User: The target is SsrA-binding protein: MNVYAENKKALHEFEVQETLEAGIELLGIEVKSVRSHKISLVGSYIFPRHGEVWLVGATIAPYQPNNTPKDYEQTRERKILLRKQEIQYLIGKFSTKGLTLLPLRVYNKNNRIKLLIAVARKFKKHDKRERMKERETHRTVERTLKEI

The starting antibody Fv, numbered sequentially along each chain, is: VH: DVQLQESGPSLVKPSQTLSLTCSVTGDSFYSFFWSWIRKFPGNRLEYMGYVLTNGGTKYNPSLKSRISITRDTSKNQYYLDLNSVTTEDTATYYCANNPNGYWGQGTLVTVSA VL: DIVLTQSPATLSVTPGNSVSLSCRASQSIDNDLHWYQQKSHESPRLLIKYASIRESGIPSRFRGRGRGTRFRLSINSVETEDFGMYFCQQQNNGIATFGGGTKLEIK

Predicted starting complex, target first:
Amino acid sequence: MNVYAENKKALHEFEVQETLEAGIELLGIEVKSVRSHKISLVGSYIFPRHGEVWLVGATIAPYQPNNTPKDYEQTRERKILLRKQEIQYLIGKFSTKGLTLLPLRVYNKNNRIKLLIAVARKFKKHDKRERMKERETHRTVERTLKEI
Amino acid sequence: DVQLQESGPSLVKPSQTLSLTCSVTGDSFYSFFWSWIRKFPGNRLEYMGYVLTNGGTKYNPSLKSRISITRDTSKNQYYLDLNSVTTEDTATYYCANNPNGYWGQGTLVTVSA
Amino acid sequence: DIVLTQSPATLSVTPGNSVSLSCRASQSIDNDLHWYQQKSHESPRLLIKYASIRESGIPSRFRGRGRGTRFRLSINSVETEDFGMYFCQQQNNGIATFGGGTKLEIK
């Protein structure tokens, strides 16, 4: 599996409960950038609007800055490609108190760029002591990413 | 639970910059839009814009040339700067985390000479 | 931009009776409409999200419905604490817009 980006930092704050594979609606110029690993998921999340689901806050840097339209926004919101039933499911999860929708990974699958989405819960206050040792947390996050 | 508290001046002169602070407690910045919203006399609400945990912003186009929203994660604060104010900017200003429904108490800012 | 139009502007009701408030969107927003209550000298409080989902702690007498362009908030058996302003809200391209509000007042 060719991985273009992972959101390791989010796994320090959130426990993954479920995952779902989705597509991303990218501009043609963004496809080259993503395949060149010029995408960051740090500080990004997933937000439902108007019957669709959006990747918000992700940064895709230009592949060739000199050949990129002047009005290109690196942090533009991007539609997530899902079946209607999956969208309805995620809206329900987003509306549940204590749950958050997160992008975990962008990767190649059968020559298509895919996004792994998590339904996740923020770690509770007393769980915070289990994360105080940052090196151990990093190992746990890396194991989680390998298993999903 | 998230608690939000606005602070800043209650009176600003025309042409000056309105600067407000939102202090956030009990929060996870990671999942939410950190927004400024204002309520004009006559009960009209206007969404001004937001900042994300990663510093990304989006502003109401009607304010885009005058507005800046920034954050300081080490202090759990985010800020509104509104430049070149006029009396039409007199309003109650709220910091909010939408759509989760957390709002500050609101602070009245009057713009007058 | 998407315009939200609320009606009526004012609704007078005797406690114990039921009411229905209207919000109309200028174009389809599917179910992405949210209802807020604001009492005098208080901050807005989220009541209903995604047209029909009550926020935690909101009494069951508040019910939302709608999809597309037409939405309603119903309050069965209005109580004295329910009087105040009611706003509908949607978010398009990251920027929220609000309806003009409906004032619910004692008859």

All structures and binding changes here are computed predictions, not laboratory measurements.

For the VH Y30S design, in which direction does binding change, if at all?

Reply: No change is predicted, so the starting design remains the reference. VH Tyr30, in CDR-H1, lies against target Phe14 and Leu102, whereas the small serine only grazes target Lys122. The ring's packing therefore seems to contribute little.

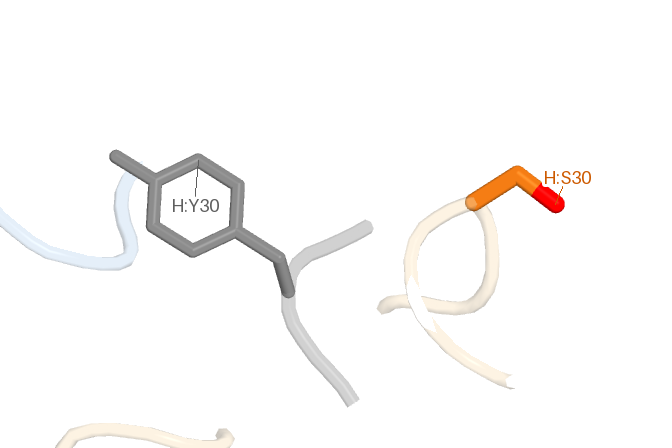
VH Y30S is shown with the old binder laid onto the new pose, the old side chain gray and the new one orange, while target residues, otherwise blue, are too distant to be drawn. In every panel, a dashed line is a polar contact in that particular model; the discussion ignores those that don't recur across predictions.

User: If we swap in VH F33Y, VL Y50F and VL N93T, does the binder hold on any differently?

Reply: Not really; the predicted hold is about the same, and the reference stays. Either ring at VH 33 rests on target Phe47 and Val56, and either residue at VL 93 skims target Arg49 and Glu77. In CDR-L2, VL Phe50 lacks the hydroxyl that hydrogen-bonds to the backbone of target Pro48, but keeps its packing on target Pro48 and Phe94 and adds Ile91. VL Ile53 also meets target Ser95, so extra packing may offset the lost bond.

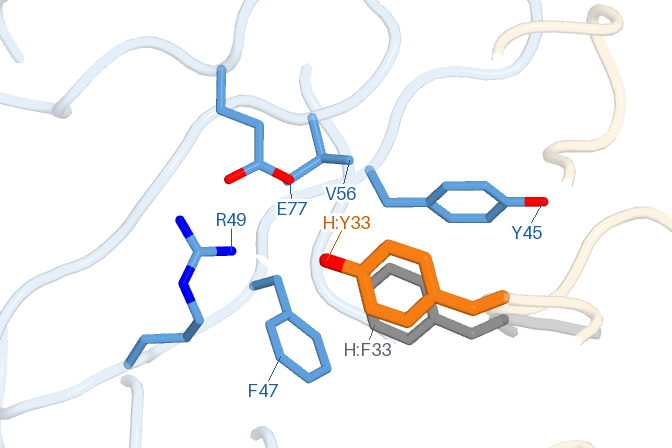
VH F33Y is shown with target Tyr45, Phe47, Arg49, Val56 and Glu77.

User: Evaluate VH Y30E, VH N54D and VL D32G against the reference.

Reply: This design probably underperforms by a wide margin and is dropped. It has no reliable pose, so only the old contacts offer clues. VH Asn54, in CDR-H2, hydrogen-bonds to the backbone of target Val42 and Gly57, and aspartate lacks its donor group. Glycine removes the VL side chain lying against target Arg49 and His50, while glutamate puts a charge where VH Tyr30 meets nonpolar residues. Any of these could matter.

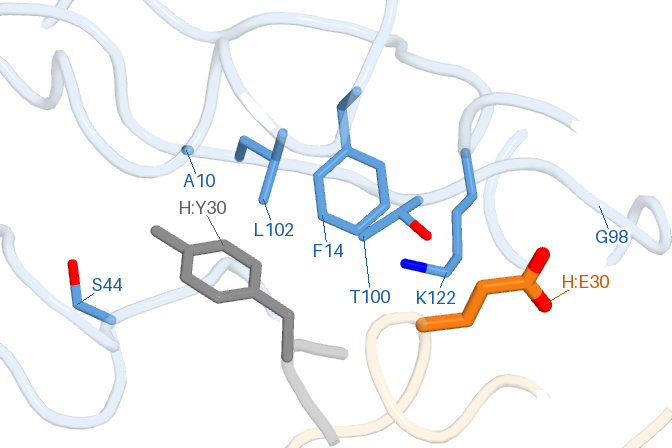
VH Y30E is laid onto the earlier pose, near target Phe14, Leu102 and Lys122.

User: Take VH L52I, VH N54I and VL N92Q. Is my colleague right that this design binds more poorly than the reference?

Reply: Yes, predicted binding is far poorer, and the design is set aside with no dependable pose. In the reference, VH Leu52 only brushes target Val56 and Gly57, and VL Asn92 sits against target His50. Isoleucine cannot reproduce the side-chain hydrogen bonds of VH Asn54, a plausible cause that this combination does not isolate.

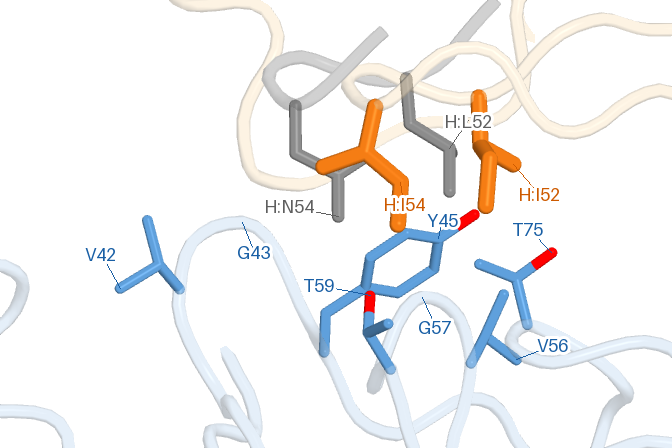
VH N54I and L52I are shown with target Val42, Gly43, Tyr45, Val56 and Gly57.

User: Which way, if any, does binding move with VH Y30N, F33Y and N54V?

Reply: Predicted binding deteriorates sharply, leaving the pose uncertain and the reference unchanged. Earlier designs tolerate both losing the VH Tyr30 ring and placing VH Tyr33 against target Phe47 and Val56. Suspicion thus falls on VH Val54, whose side chain has no polar group for the target backbone.

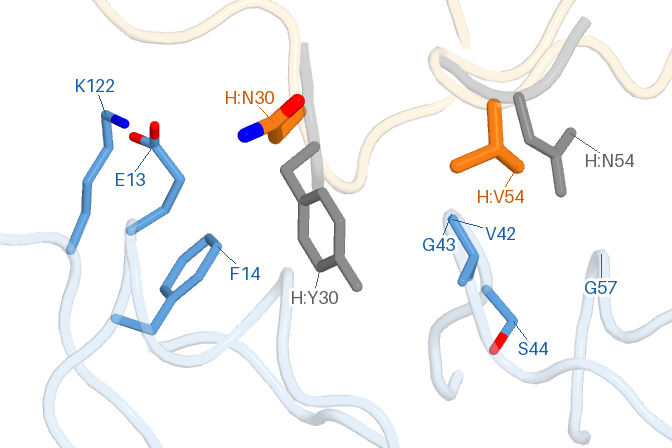
VH Y30N and N54V are laid onto the earlier pose, near target Phe14, Val42, Gly43 and Gly57.

User: With VH Y30F, VH N54L and VL I29M swapped in, is the hold any different?

Reply: Yes, the binder is predicted to lose much of its hold, with no trustworthy pose, so none is kept. Phenylalanine preserves the ring at VH 30, and methionine keeps VL 29, a neighbour of target His50, nonpolar. The larger chemical change is at VH 54, where leucine roughly matches asparagine's size but lacks its amide.

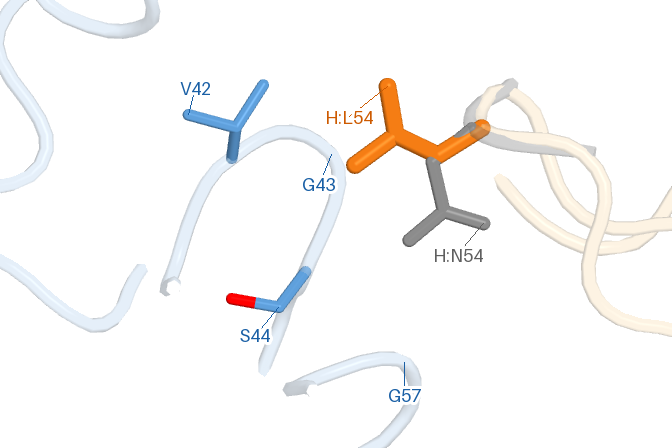
VH N54L is laid onto the earlier pose, beside target Val42, Gly43, Ser44 and Gly57.

User: How does a design with VH S28H, L52D and N54T compare with the reference?

Reply: It probably falls far short and is discarded, as it cannot be placed reliably. VH Ser28 and Leu52 make only glancing contacts in the reference, though a charge near target Val56 could be costly. Threonine can hydrogen-bond, but may be too short to bridge target Val42 and Gly57 as VH Asn54 does.

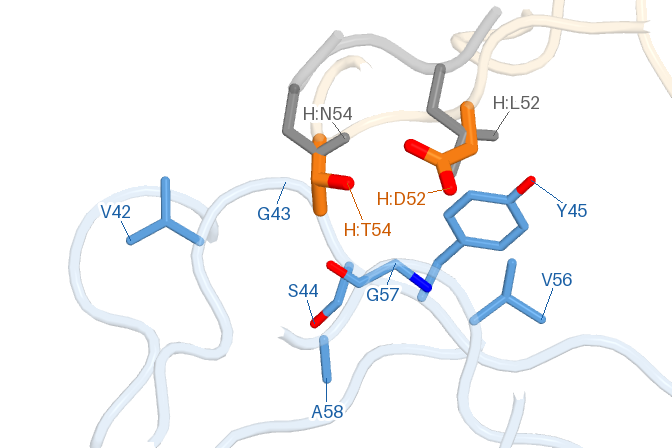
VH N54T and L52D are laid onto the earlier pose, near target Val42, Tyr45, Val56 and Gly57.

User: For VH T53S, VH G56V and VL D30Y, my colleague expects poorer binding than the reference. Do you agree?

Reply: No, it is predicted to bind more strongly and becomes the reference. In CDR-H2, VH Gly56 has no stable target contact, while valine supplies a compact side chain that nestles against target Gly57 and Thr75. VL Tyr30 covers target His50 and Gly51 as the aspartate does, and VH 53 makes no lasting contact either way. The valine is an appealing explanation, but the gain belongs to the set.

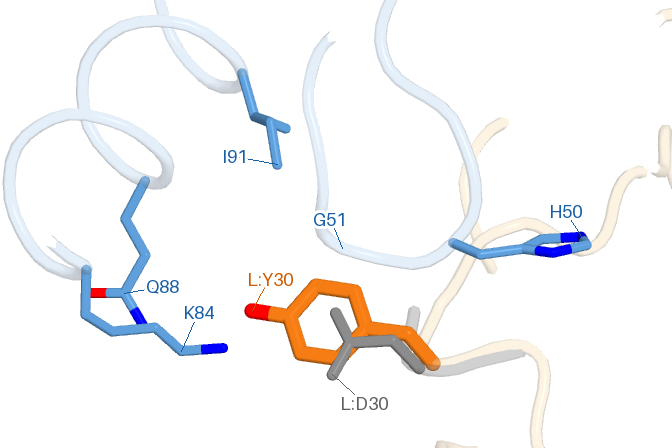
VL D30Y is shown with target His50, Gly51, Lys84, Gln88 and Ile91.

User: For VL D32S, indicate the direction of any change in binding.

Reply: Predicted binding improves, making this the new reference. Like aspartate, serine at this CDR-L1 position touches target His50 and hydrogen-bonds to its backbone. Elsewhere, VL Tyr50 gains packing against target Ile91, while VH Tyr50 loses its hydrogen bond to target Glu77. A small neutral side chain may suit this target loop because it costs less to bury than a carboxylate.

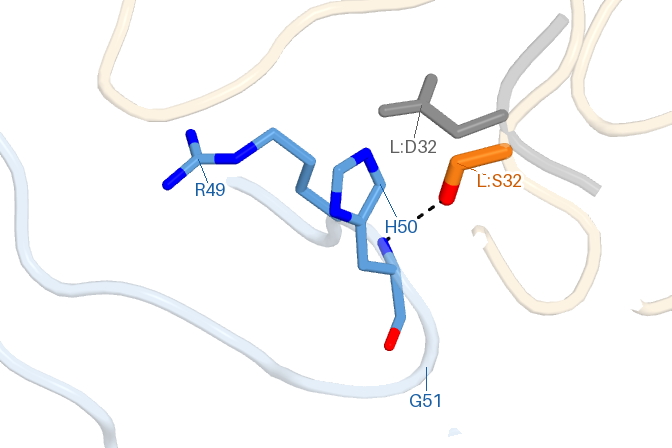
VL D32S is shown beside target Arg49, His50 and Gly51.

User: Does swapping in VH D27E, VH V56L and VL I53L alter the hold?

Reply: Yes, the modelled hold weakens, so the reference stands. VH Glu27 newly reaches target Lys125, VH Phe32 meets target Thr100, and VH Leu56 keeps the valine's partners. However, VL Leu53 draws back from target Ser95, and VH Leu52 loses the packing it has on target Tyr45 in the reference. These losses may outweigh the additions.

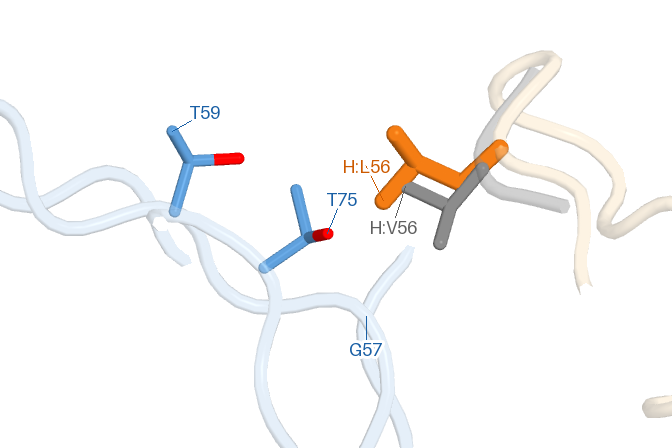
VH V56L is shown with target Gly57, Thr59 and Thr75.

User: Evaluate how VL N93L affects the binder.

Reply: It probably underperforms the reference and is not kept. VL Asn93, in CDR-L3, scarcely reaches target Arg49 and Glu77, while leucine presses against target Arg49 and Trp54. Yet VH Leu52 again parts from target Tyr45, suggesting that a local gain can disturb the fit elsewhere.

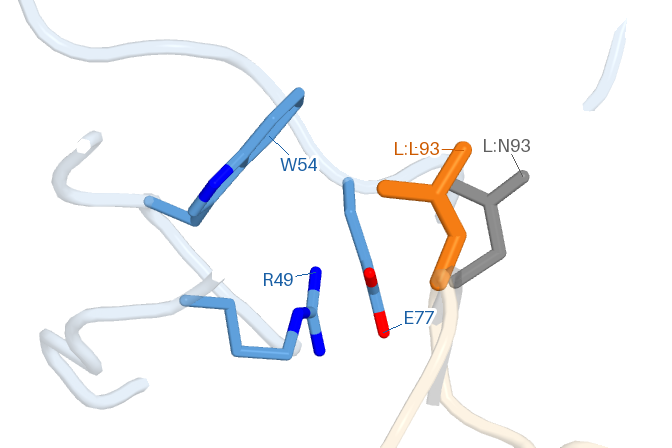
VL N93L is shown with target Arg49, Trp54 and Glu77.

User: Does VH F33L weaken binding, as my colleague thinks?

Reply: No, predicted binding is comparable, and the reference is unchanged. VH Phe33 lies against target Tyr45, Phe47 and Val56, whereas leucine retains only a faint contact with Val56. Despite appearances, the ring seems dispensable.

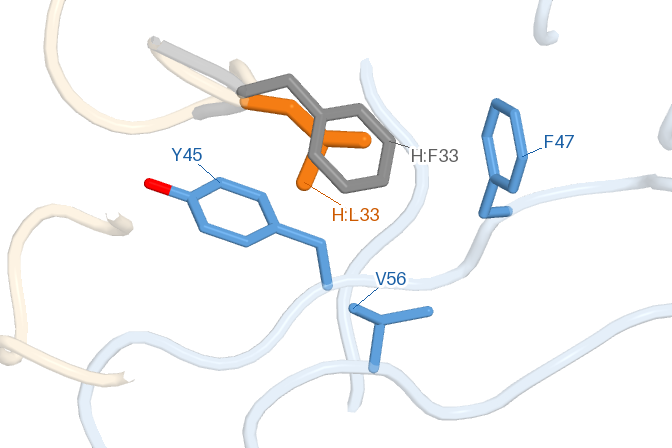
VH F33L is shown with target Tyr45, Phe47 and Val56.

User: In which direction, if any, do VH F33M, VL Y30D and VL N93D shift binding?

Reply: Computed binding improves, and this design becomes the reference. VH Met33 gives up the ring's packing and just grazes target Val56. VL Asp30, the starting residue, stays against target His50 and Gly51 but loses the hydrogen bond that tyrosine makes to target Gln88 in the preceding reference. VL Asp93 brings a negative charge near target Glu77, normally unfavorable, and VL Gln91 stops packing against target Arg49. These contacts do not explain the gain.

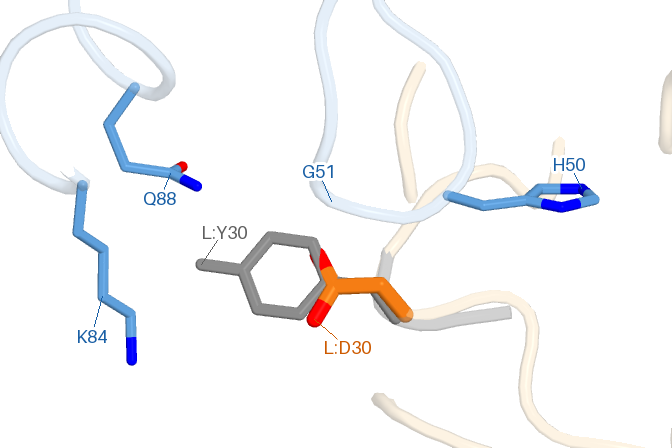
VL Y30D is shown with target His50, Gly51, Lys84 and Gln88.

User: If we swap in VL Y50V, does the binder hold on differently?

Reply: Yes, it is expected to lose hold, so tyrosine stays. VL Tyr50 hydrogen-bonds to the backbone of target Pro48 and spans that proline and the target's helical Ile91 and Phe94. Valine only skims target Ile91 and Ser95. Packing also disappears between VH Phe32 and target Tyr45, and between VL Ile53 and target Ser95. Since an earlier combination tolerates phenylalanine here, the ring probably matters more than the hydroxyl.

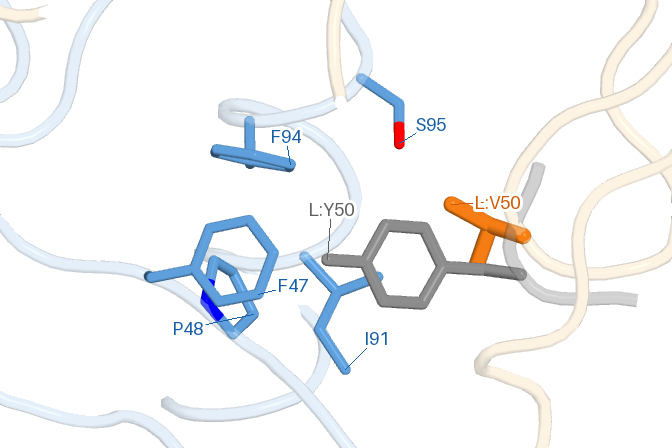
VL Y50V is shown with target Pro48, Ile91, Phe94 and Ser95.

User: Assess VH F32L, K58W and Y102S against the reference.

Reply: The design probably underperforms it greatly and is rejected. VH Phe32, in CDR-H1, rests on target Tyr45 and Phe47, while leucine hardly reaches Tyr45. VH Trp58 loses the lysine's slight contact with target Glu73, VH 102 has no steady contact either way, and VH Val56 leaves target Gly57. Lost aromatic packing is a reasonable suspect, though the other substitutions could act indirectly.

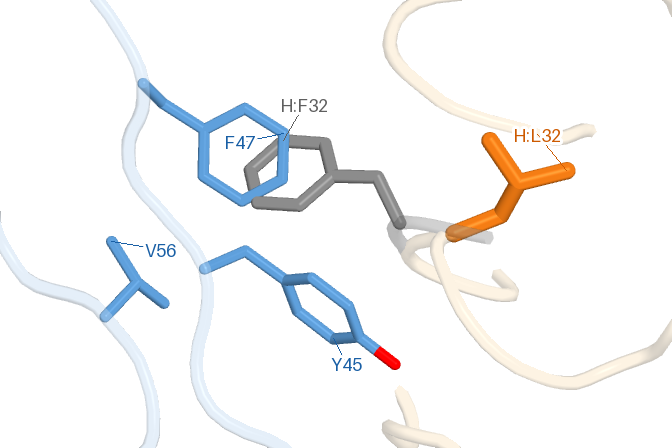
VH F32L is shown with target Tyr45, Phe47 and Val56.

User: My colleague thinks VH S31P binds more poorly than the reference. Is that so?

Reply: No, modelled binding is comparable, so serine stays. VH Ser31 lightly touches target Tyr45, and proline fits more closely against target Tyr45 and Phe14. Meanwhile, VH Asn54 loses a hydrogen bond to the backbone of target Gly43, so the effects may cancel.

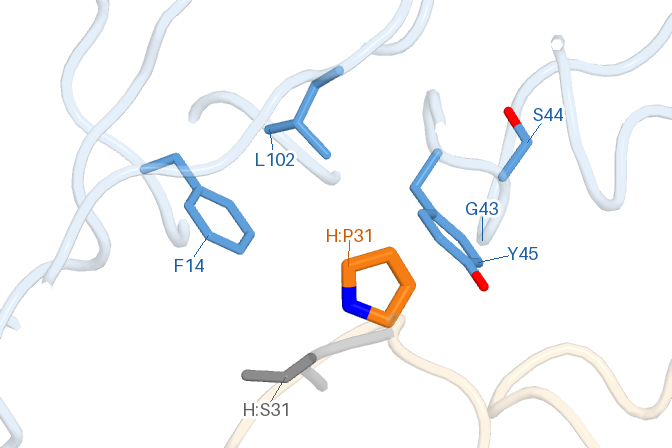
VH S31P is shown with target Phe14, Gly43, Ser44, Tyr45 and Leu102.

User: Which design is best overall?

Reply: It carries VH F33M, T53S and G56V with VL D32S and N93D. It is predicted to bind far better than the start, with a confidently modelled interface.

Its sequence is: VH: DVQLQESGPSLVKPSQTLSLTCSVTGDSFYSFMWSWIRKFPGNRLEYMGYVLSNGVTKYNPSLKSRISITRDTSKNQYYLDLNSVTTEDTATYYCANNPNGYWGQGTLVTVSA VL: DIVLTQSPATLSVTPGNSVSLSCRASQSIDNSLHWYQQKSHESPRLLIKYASIRESGIPSRFRGRGRGTRFRLSINSVETEDFGMYFCQQQNDGIATFGGGTKLEIK

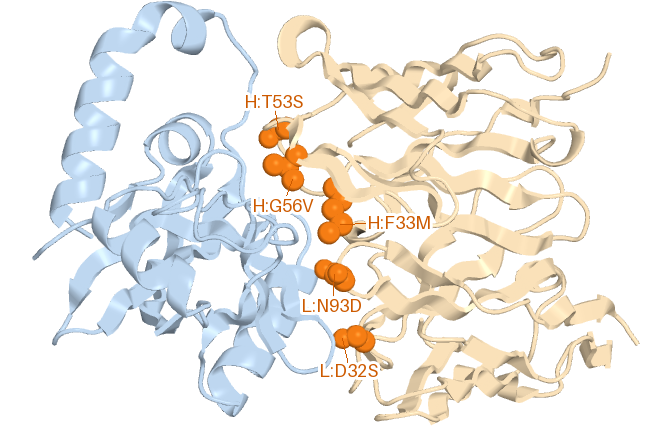
The final complex is shown with the target pale blue, the binder pale orange and side chains that differ from the start as orange spheres.

User: What does this target want from a binder?

Reply: The predictions favor asparagine at VH 54, bonding to the backbone of target Val42, Gly43 and Gly57. Every design replacing it fares far worse, although each also has other substitutions. They favor an aromatic ring at VL 50 against target Pro48, Ile91 and Phe94, and a small neutral polar residue at VL 32 beside target His50, which VL Gln90 and Gln91 also hydrogen-bond. With less certainty, they support phenylalanine at VH 32 against target Tyr45 and Phe47, and valine at VH 56 against target Gly57 and Thr75.

VH 30, 31 and 33 appear more forgiving. The predictions argue against valine at VL 50, leucine at VL 93, and changes that pull VH Leu52 or Phe32 off target Tyr45, even when new contacts form elsewhere.